# Redesigning an antibody Fv against a KEOPS complex Pcc1-like subunit

Target, the KEOPS complex Pcc1-like subunit from a Thermoprotei archaeon: MHKVELAIEIPERKLLKSLYQSLQAECKAPVDRSGRNIVTVRIVNKNLLISITSKNISNLRAVTNTYLYLIYAALSTLEAVNKY

Starting antibody Fv, heavy then light, each chain numbered sequentially: VH: EVQLVESGAEVKKPGASVKVSCKASGYTSTASYMHWVRQAPGQRLEWMGWILPAGGETKYSQKFQDRVTITRDTSASTAYMELSSLRSEDTAIYYCARDGTISLPGGYTISLPFLGYWGQGTLVTVSS VL: QSALTQPASVSGSPGQSITISCTGTSSYDDLLTLVSWFQQHPGKAPKLMLYDVSTRPSGVSSRFSGSKSGNTASLTISGLQAEDEADYYCSSPGDSNRHVFGGGTKLTVL

Predicted complex (target, then binder):
């Protein structure tokens, strides 16, 4: 099994909690019933920590990119809203 | 800019211990891994272990796990690597290194598993 | 143990392109999917040149490019310059961010 941890510091409490809830819902989705990928998300102080465990490095990279895109999209939406 | 500054060179006798410090400056996440990597003269880079400063969790190379201790002081933005029971083959340059980051919208950053930032290295010489 | 194999040395003339290989053990677990490349001049710390096979960090010349085919990753340096003379290492994060390094390749510019 291969594991990586990602970390983002988000001082804004509402955004931190909202992003956590979105990612938590995603990692609990039963799409992959093989158990090849395990993703956990937790909050430590103002940090969002994402732990990704996969059977091989190719899966690890793919799942990591998926979560990066989800985070990117969420933060892009917040930035756009703040401009208006 | 992230900068890592290590403590100065050390000369030790066999059987002693050495403790190398690595102070981070610039914007760094406490959840970004801090690694220790060594390089003996003319040899390859060799990973020793990491610490995750936010919680203090560590992981060590099996080769070093009986002799290495990695700690941190988050208030000083400093990590430490202590290697005990030194032998002449422990003569090497000891680097601290930190996971790189990429920028995200809104001014946030996320850490990724590649060694983006390196200290200048600390030469430890073990001789009688 | 080392799972990444590099040639001990390569050489080239100014203006040429050279390629340094990094070969993993063949398996269904491909360590080279997240390969990084480092340049190290004598007495200096390693400098990250590429990560994720082919991504250049800010400030790294486009003369440095990377690729992967099967269980072999490659670093290519085009328009070779004297300052490119250095040791080059490949690496992979391994299991649980336990970074693995290749043995290094000495590049000589003739």

Both the structures and the binding outcomes described here were computed, the latter estimated from predicted interfaces, and none has been measured.

## Heavy T30L and Y33H with light L31F

The first candidate carried three swaps: T30L and Y33H in the first heavy CDR loop, and L31F in the first light loop. Its predicted affinity was about the same as the starting design's, so the starting design remained the working design. Heavy T30 had hydrogen-bonded to the target's N47, and heavy Y33 had both hydrogen-bonded to and packed against E5, a strand residue. L30 and H33 kept only light contact there. Light F31 likewise only grazed the helix residue I57, which L31 had packed against. The contacts looked weaker, and they do not explain why the prediction held level.

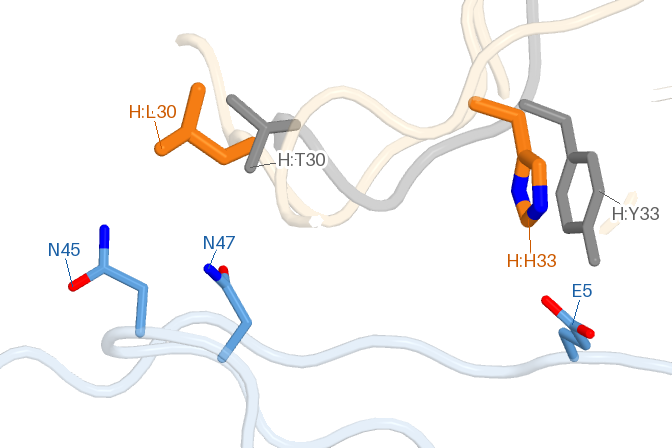
Close-up of heavy Y33H and T30L, with the old side chains in gray, the new ones in orange and the target's E5, N45 and N47 in blue. Only one of the repeated predictions is pictured each time, with dashes for its possible hydrogen bonds; a bond that most other predictions lack is treated as absent in the text.

## Heavy Y33D with light L34M and N97F

This candidate joined Y33D in the heavy chain to two light-chain swaps, L34M in the first loop and N97F in the third. It was a far poorer predicted binder, and the working design was kept. Heavy Y33 had engaged E5, light L34 had packed on the target's I57 and R61, and light N97 had lightly touched K3, V4 and E5. The model could not place the new complex with confidence, so its contacts cannot be compared. One likely factor is charge: D33 would have put an acid beside the acidic E5.

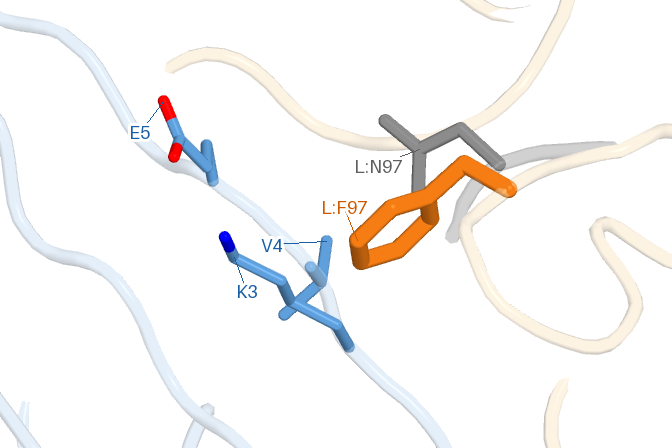
Close-up of light N97F, the variant laid onto the earlier design's pose, with the target's K3, V4 and E5.

## Heavy L112Q with light L34Y

Here L112Q, in the third heavy loop, was paired with L34Y in the first light loop. Computed binding went up, and both swaps passed into the working design. Light L34 had packed on I57 and R61 of a target helix. Y34 kept those contacts, added L60 and gained a hydrogen bond to T64. Heavy L112 had packed on L68, whereas Q112 made only slight contact with L6 and L68. Elsewhere, the backbone of heavy T30 gained a hydrogen bond to E9, and heavy A31 came to pack on I8 and E9. Tyrosine's aromatic ring and hydroxyl probably suited this mixed greasy and polar helix face, though the two swaps were never separated.

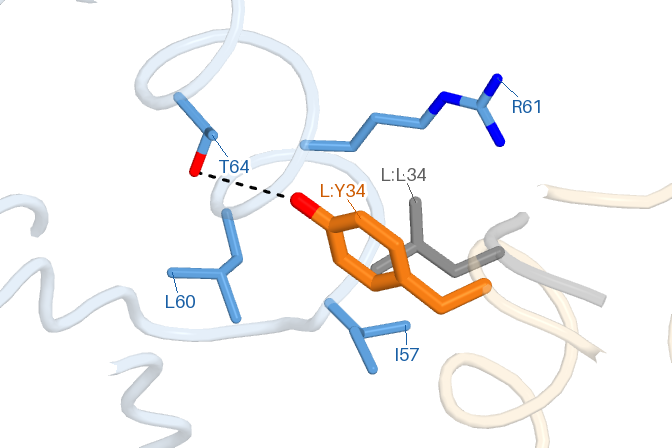
Close-up of light L34Y, with the target's I57, L60, R61 and T64.

## Heavy A54S, G55L and P105W

All three swaps lay in the heavy chain: A54S and G55L in the second loop, P105W in the third. The candidate was expected to bind far more weakly, and the working design did not change. A54 had packed on the target's N47, with its backbone hydrogen-bonded to N45. G55 had lightly touched V44 and N45, and P105 had packed on the helix residues Y72, L75 and S76. No trustworthy placement emerged for the variant. Size may be part of the reason, since tryptophan is much larger than proline and leucine much larger than glycine.

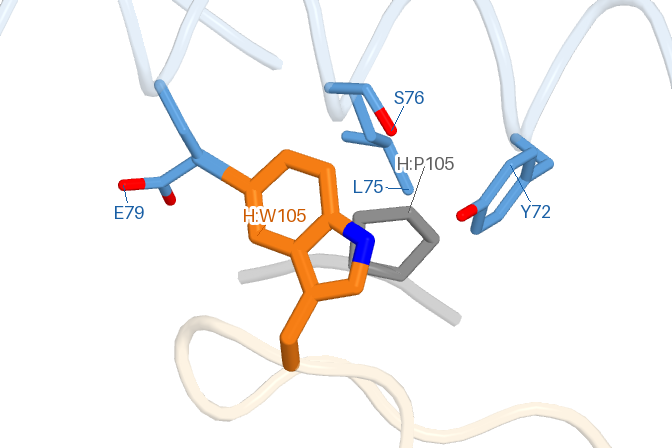
Close-up of heavy P105W, with the target's Y72, L75, S76 and E79.

## Heavy Y33F and S111T

This pair consisted of Y33F in the first heavy loop and S111T in the third. The candidate was a better predicted binder, and both swaps were carried forward. In the working design Y33 packed on E5 and L6 but no longer hydrogen-bonded to E5, and F33 kept the same packing. Position 111 also held its contacts: its backbone paired with the backbone of A7, and its side chain hydrogen-bonded to that same backbone. With F33, the ring stayed and only a hydroxyl with no listed bond to the target was lost, which may be why the swap was tolerated. The contacts do not show where the gain came from.

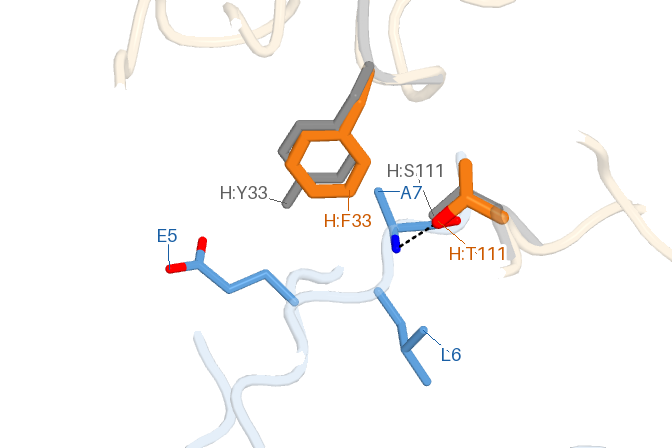
Close-up of heavy S111T and Y33F, with the target's E5, L6 and A7.

## Heavy S29A, T30I and Q112N

S29A and T30I changed neighbours in the first heavy loop, while Q112N changed the third. Together they were expected to reduce affinity severely, and the working design stood. S29 had hydrogen-bonded to the target's E9, and A29 made no steady contact. The backbone bond from position 30 to E9 was also lost, leaving I30 in slight contact with N45 and N47. N112 lost even the light touch that Q112 had on L6 and L68. There were new contacts, including a salt bridge from heavy E57 to K3, but heavy A31 no longer packed on A7, nor heavy L52 on L49. The loss of polar partners for E9 is a plausible contributor, since alanine's side chain cannot hydrogen-bond.

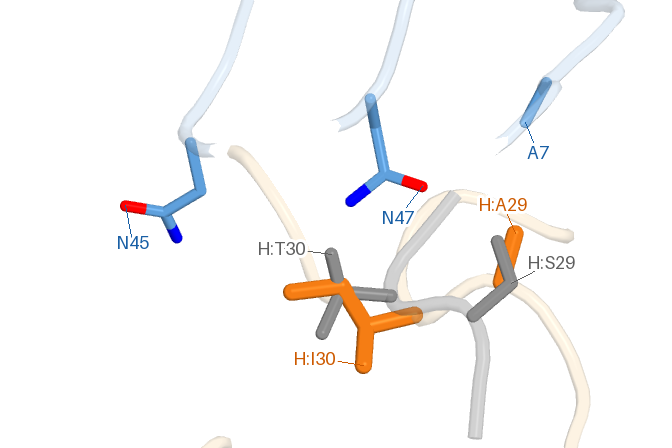
Close-up of heavy S29A and T30I, the old binder laid onto the new pose, with the target's A7, N45 and N47.

## Heavy L52R, A54G and L104I

The next candidate combined L52R and A54G in the second heavy loop with L104I in the third. Predicted affinity fell sharply, and the working design was retained. L52 had packed on the target's L49. R52 formed a salt bridge with E5 but also sat close to R42, which carries the same charge. G54 made only slight contact with V44, N45 and N47, without the backbone bond to N45. I104 still packed on I8 and L75 but not on I71, and neighbouring P105 lost its packing on L75 and S76. Replacing a greasy side chain with a charged one at position 52 probably cost more than the new salt bridge returned.

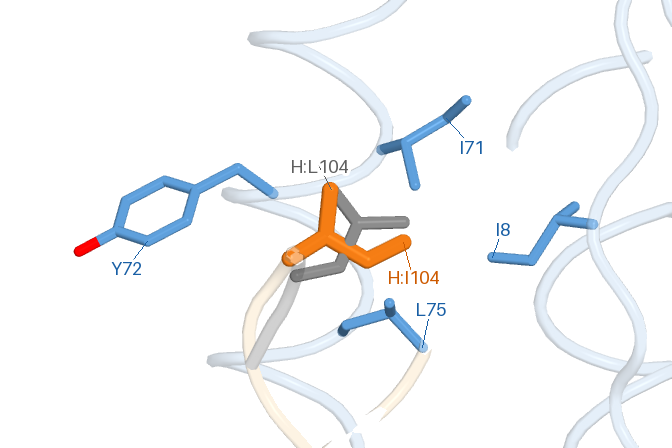
Close-up of heavy L104I, with the target's I8, I71, Y72 and L75.

## Heavy L104T and Y108F

Two swaps in the third heavy loop, L104T and Y108F, made up this candidate. It was a far poorer predicted binder, so neither was adopted. L104 had packed on I8, I71 and L75. Y108 had packed on I10, E12, L15 and L75, and had hydrogen-bonded to E12. The variant's pose was too uncertain to read. Threonine is smaller and more polar than leucine, and phenylalanine lacks the hydroxyl that could bond with E12, so either change may have contributed.

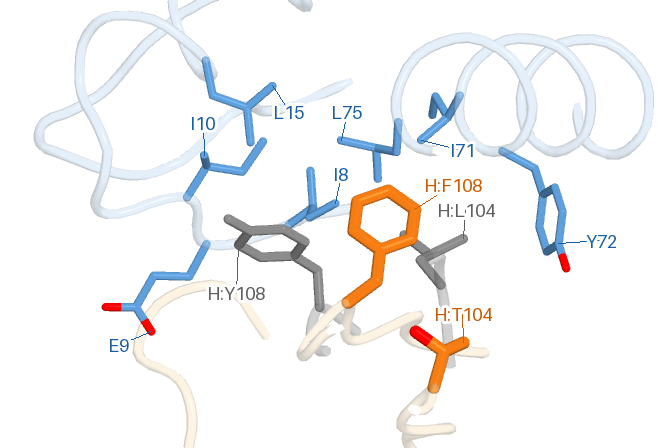
Close-up of heavy Y108F and L104T, the variant laid onto the earlier design's pose, with the target's I8, E9, I10, L15, I71, Y72 and L75.

## Heavy L52D, P105N and P113E

This candidate took L52D in the second heavy loop, with P105N and P113E in the third. Computed binding went down by a large margin, and the working design carried on unchanged. L52 had packed on L49, P105 on Y72, L75 and S76, and P113 had made slight contact with L6. The modelled complex was not reliable enough to give new contacts. All three swaps put polar or acidic groups where the target offers mainly greasy surface, a probable mismatch.

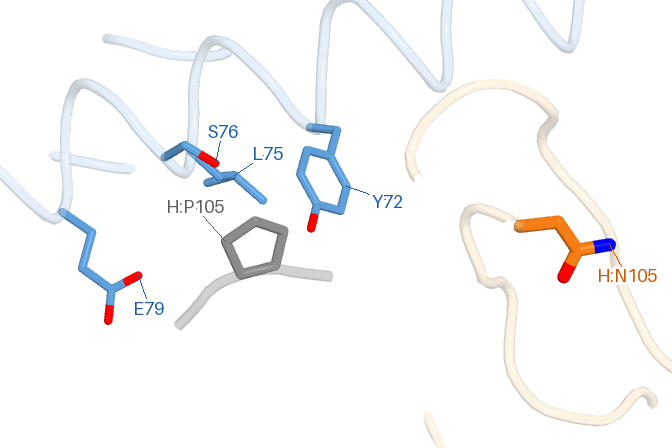
Close-up of heavy P105N, the variant laid onto the earlier design's pose, with the target's Y72, L75, S76 and E79.

## Heavy G106D and I110V

G106D and I110V both fell within the third heavy loop. The pair was expected to reduce affinity greatly, and it was set aside. The backbone of G106 had hydrogen-bonded to the target's E79, while I110 had packed on L6, I8 and L68. Again the predicted placement was too poor to interpret. D106 would have brought a negative charge towards the negative E79, a likely penalty. Valine is only slightly smaller than isoleucine, and its share of the loss is unknown.

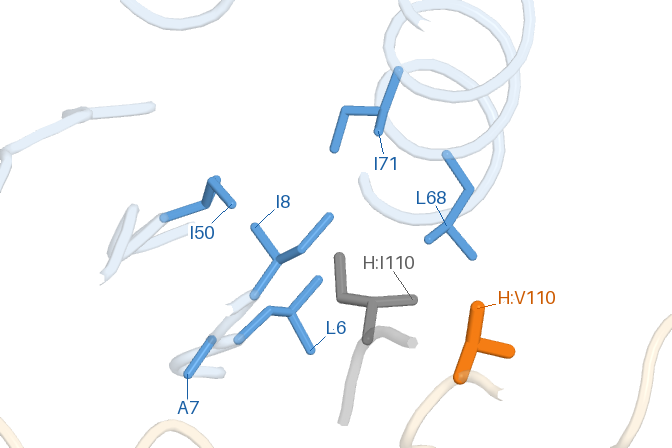
Close-up of heavy I110V, the variant laid onto the earlier design's pose, with the target's L6, A7, I8, I50, L68 and I71.

## Heavy S29R and E57P

Here S29R altered the first heavy loop and E57P the second. The candidate was a poorer predicted binder, though not among the steepest falls, and the working design was kept. S29 had hydrogen-bonded to E9, whereas R29 made only slight contact with it despite the opposite charge. E57 had formed a salt bridge with the target's R42 while lying close to the like-charged E5, and P57 packed on L49 instead. Heavy A54 also lost its packing on N47, and light Y34 its bond to T64. Losing the charge pairing with R42 probably mattered, since proline carries no charge.

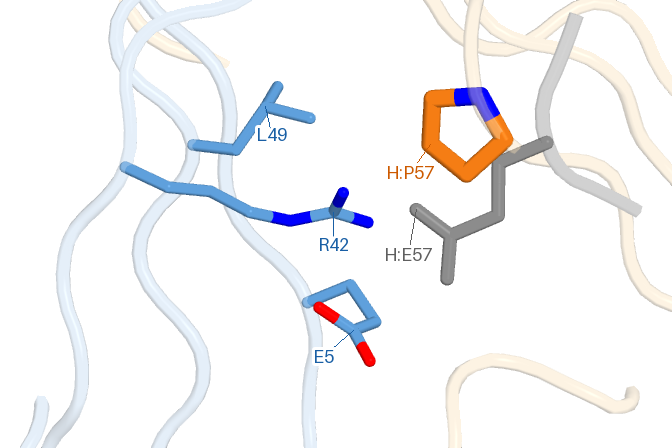
Close-up of heavy E57P, with the target's E5, R42 and L49.

## Heavy L104R and G106E with light N97T

Two swaps in the third heavy loop, L104R and G106E, were joined by N97T in the third light loop. Predicted affinity dropped steeply, and the working design remained in place. L104 had packed on I8, I71 and L75, and the backbone of G106 had bonded to E79. The side chain of light N97 had by now formed a hydrogen bond to the backbone of E5. The variant had no dependable pose. Arginine's charge would suit the greasy patch around L104 badly, which may explain part of the fall.

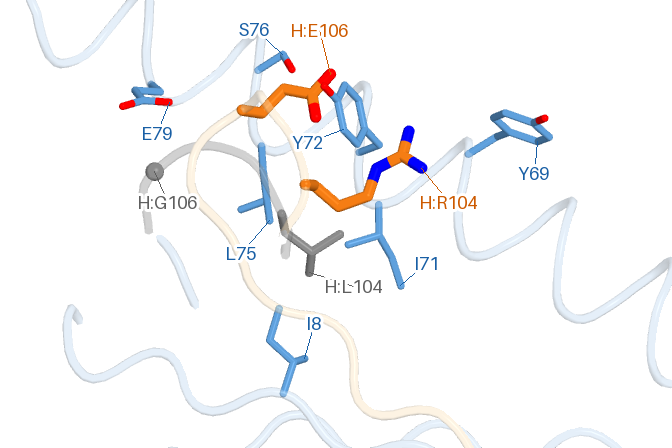
Close-up of heavy L104R and G106E, the variant laid onto the earlier design's pose, with the target's I8, Y69, I71, Y72, L75, S76 and E79.

## Light D30E and S96Y

Both swaps were in the light chain, D30E in the first loop and S96Y in the third. Computed binding was essentially level, so the working design was not replaced. E30 packed on I57 just as D30 had. S96 had paired backbone to backbone with the target's K3, whereas Y96 packed on K3 without that bond. Other contacts were traded: heavy S29 switched its hydrogen bond from E9 to N47, and light D95 began to pack on H2, while heavy L52 lost its packing on L49. These gains and losses may roughly have cancelled.

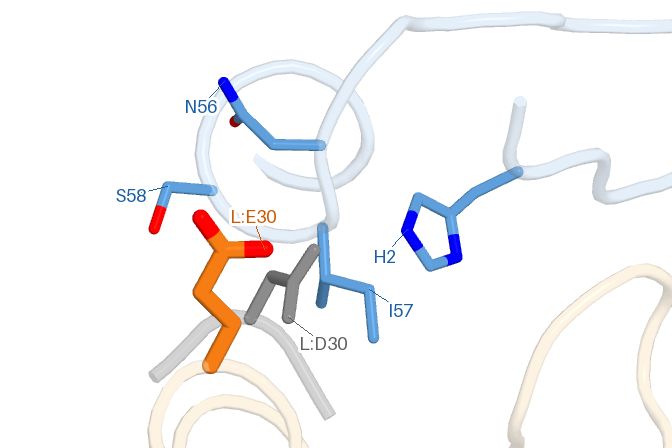
Close-up of light D30E, with the target's H2, N56, I57 and S58.

## Light P93L, D95S and S96G

Three swaps, P93L, D95S and S96G, changed the third light loop. The candidate was expected to enhance affinity, and all three joined the working design. P93 had made no steady contact, but L93 packed on the target's V4. D95 had hydrogen-bonded to the backbone of K3, and S95 only lightly touched M1, H2 and K3. G96 preserved the backbone pairing with K3. Light N97 now also packed on E5, and heavy T30 gained a hydrogen bond to E9. Against this, light Y34 lost its packing on I57 and its bond to T64, and the backbone of light T33 its bond to R61. The new greasy contact with V4 is a reasonable partial explanation, but no single swap can be credited.

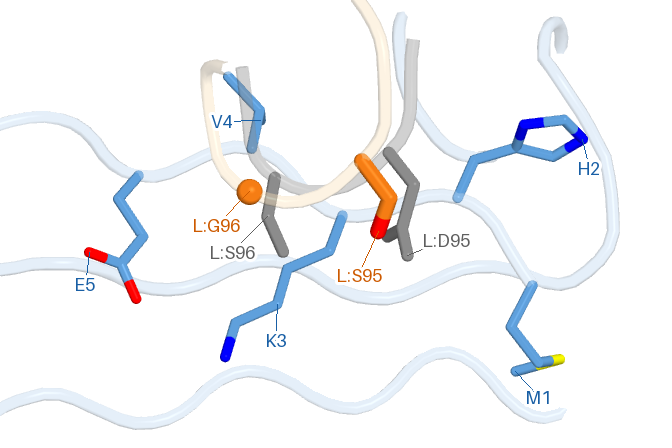
Close-up of light D95S and S96G, with the target's M1, H2, K3, V4 and E5.

## Heavy G55S and T111S

This candidate put G55S in the second heavy loop and reversed an earlier change in the third with T111S. The prediction barely moved, and the working design kept G55 and T111. S55 touched V44 as lightly as G55 had. S111 retained both the backbone pairing with A7 and the side-chain bond to A7's backbone, losing only the packing on A7. Serine and threonine share the hydroxyl, which probably explains why they were nearly interchangeable here.

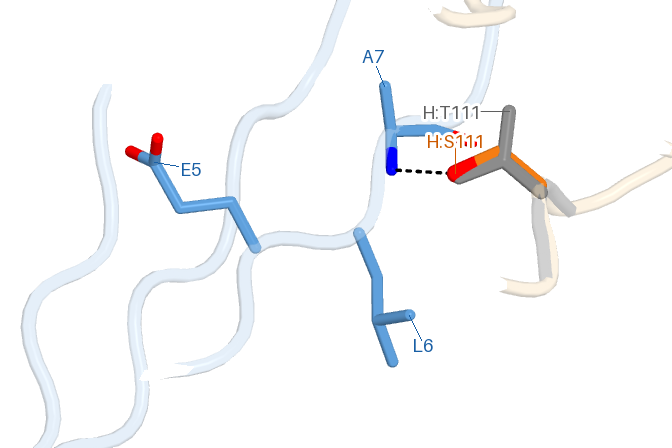
Close-up of heavy T111S, with the target's E5, L6 and A7.

## Light L31F, D52E and N97L

The light chain took one swap in each loop: L31F, D52E and N97L. The result was a far poorer predicted binder, and the working design was left as it was. L31 had packed on I57, but F31 found no steady contact. D52 had formed a salt bridge with R61, which the longer E52 did not keep. N97 had hydrogen-bonded to the backbone of E5 and packed on E5, while L97 packed on V4 instead. The bonds from heavy T30 to E9 and from light G96 to K3 were also lost. Leucine's side chain cannot hydrogen-bond, so part of the cost plausibly lies at position 97.

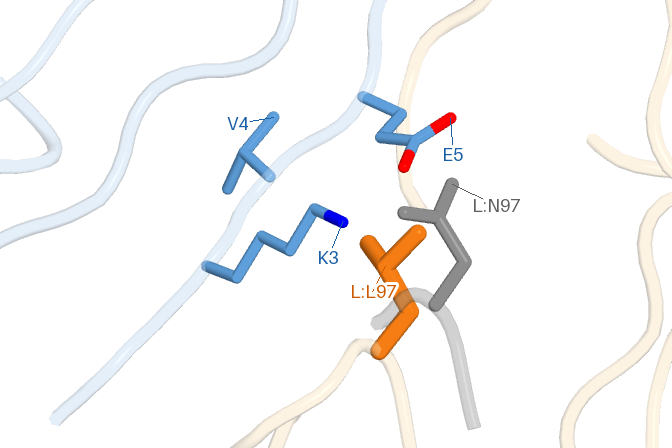
Close-up of light N97L, with the target's K3, V4 and E5.

## The final design

The best design overall was the candidate that introduced light P93L, D95S and S96G, building on heavy Y33F, S111T and L112Q and light L34Y. It was a far better predicted binder than the starting design, and its modelled interface was confident.

Final antibody Fv, heavy then light: VH: EVQLVESGAEVKKPGASVKVSCKASGYTSTASFMHWVRQAPGQRLEWMGWILPAGGETKYSQKFQDRVTITRDTSASTAYMELSSLRSEDTAIYYCARDGTISLPGGYTITQPFLGYWGQGTLVTVSS VL: QSALTQPASVSGSPGQSITISCTGTSSYDDLLTYVSWFQQHPGKAPKLMLYDVSTRPSGVSSRFSGSKSGNTASLTISGLQAEDEADYYCSSLGSGNRHVFGGGTKLTVL

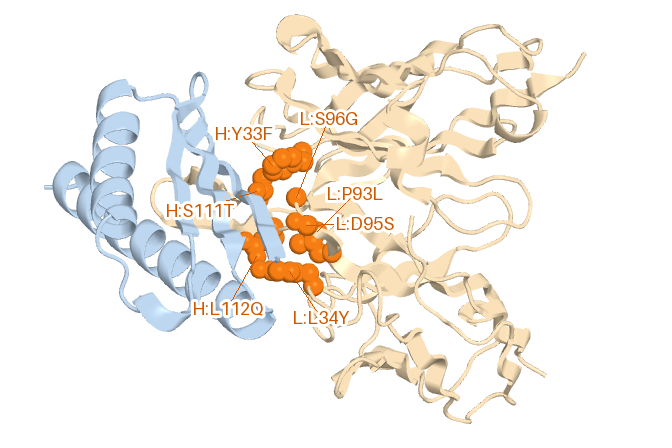
The whole final complex, with the target in pale blue, the binder in pale orange and the side chains that differ from the start as orange spheres.

## What this target wants from a binder

The predictions favored a greasy third heavy loop against the target's helix and neighbouring strand. L104, P105 and I110 met I8, L68, I71, Y72 and L75, and every candidate that replaced one of them fared far worse. Each also carried other swaps, so the cost of any one is unproven. Y108 appeared to need both its ring and its hydroxyl, near L15 and E12, with the same doubt. At 111, a small hydroxyl side chain beside A7 served well, whether serine or threonine.

At heavy 33, near E5, an aromatic ring without charge looked best, and an acid looked risky. Heavy L52 suited L49, and both charged replacements appeared in much poorer candidates. Heavy S29 and E57 offered partners for E9 and R42, and changing them went with losses. Acids at heavy 106, near E79, are best avoided.

In the light chain, the predictions favored tyrosine at 34 beside R61, aspartate at 52 to pair with R61, leucine at 93 against V4, and asparagine at 97 to bond with the backbone of E5. Phenylalanine, threonine and leucine at 97 all appeared in far poorer candidates, though never alone. Glycine at 96 kept the backbone pairing with K3, yet losing that pairing in one candidate left the prediction level, so it may help without being essential.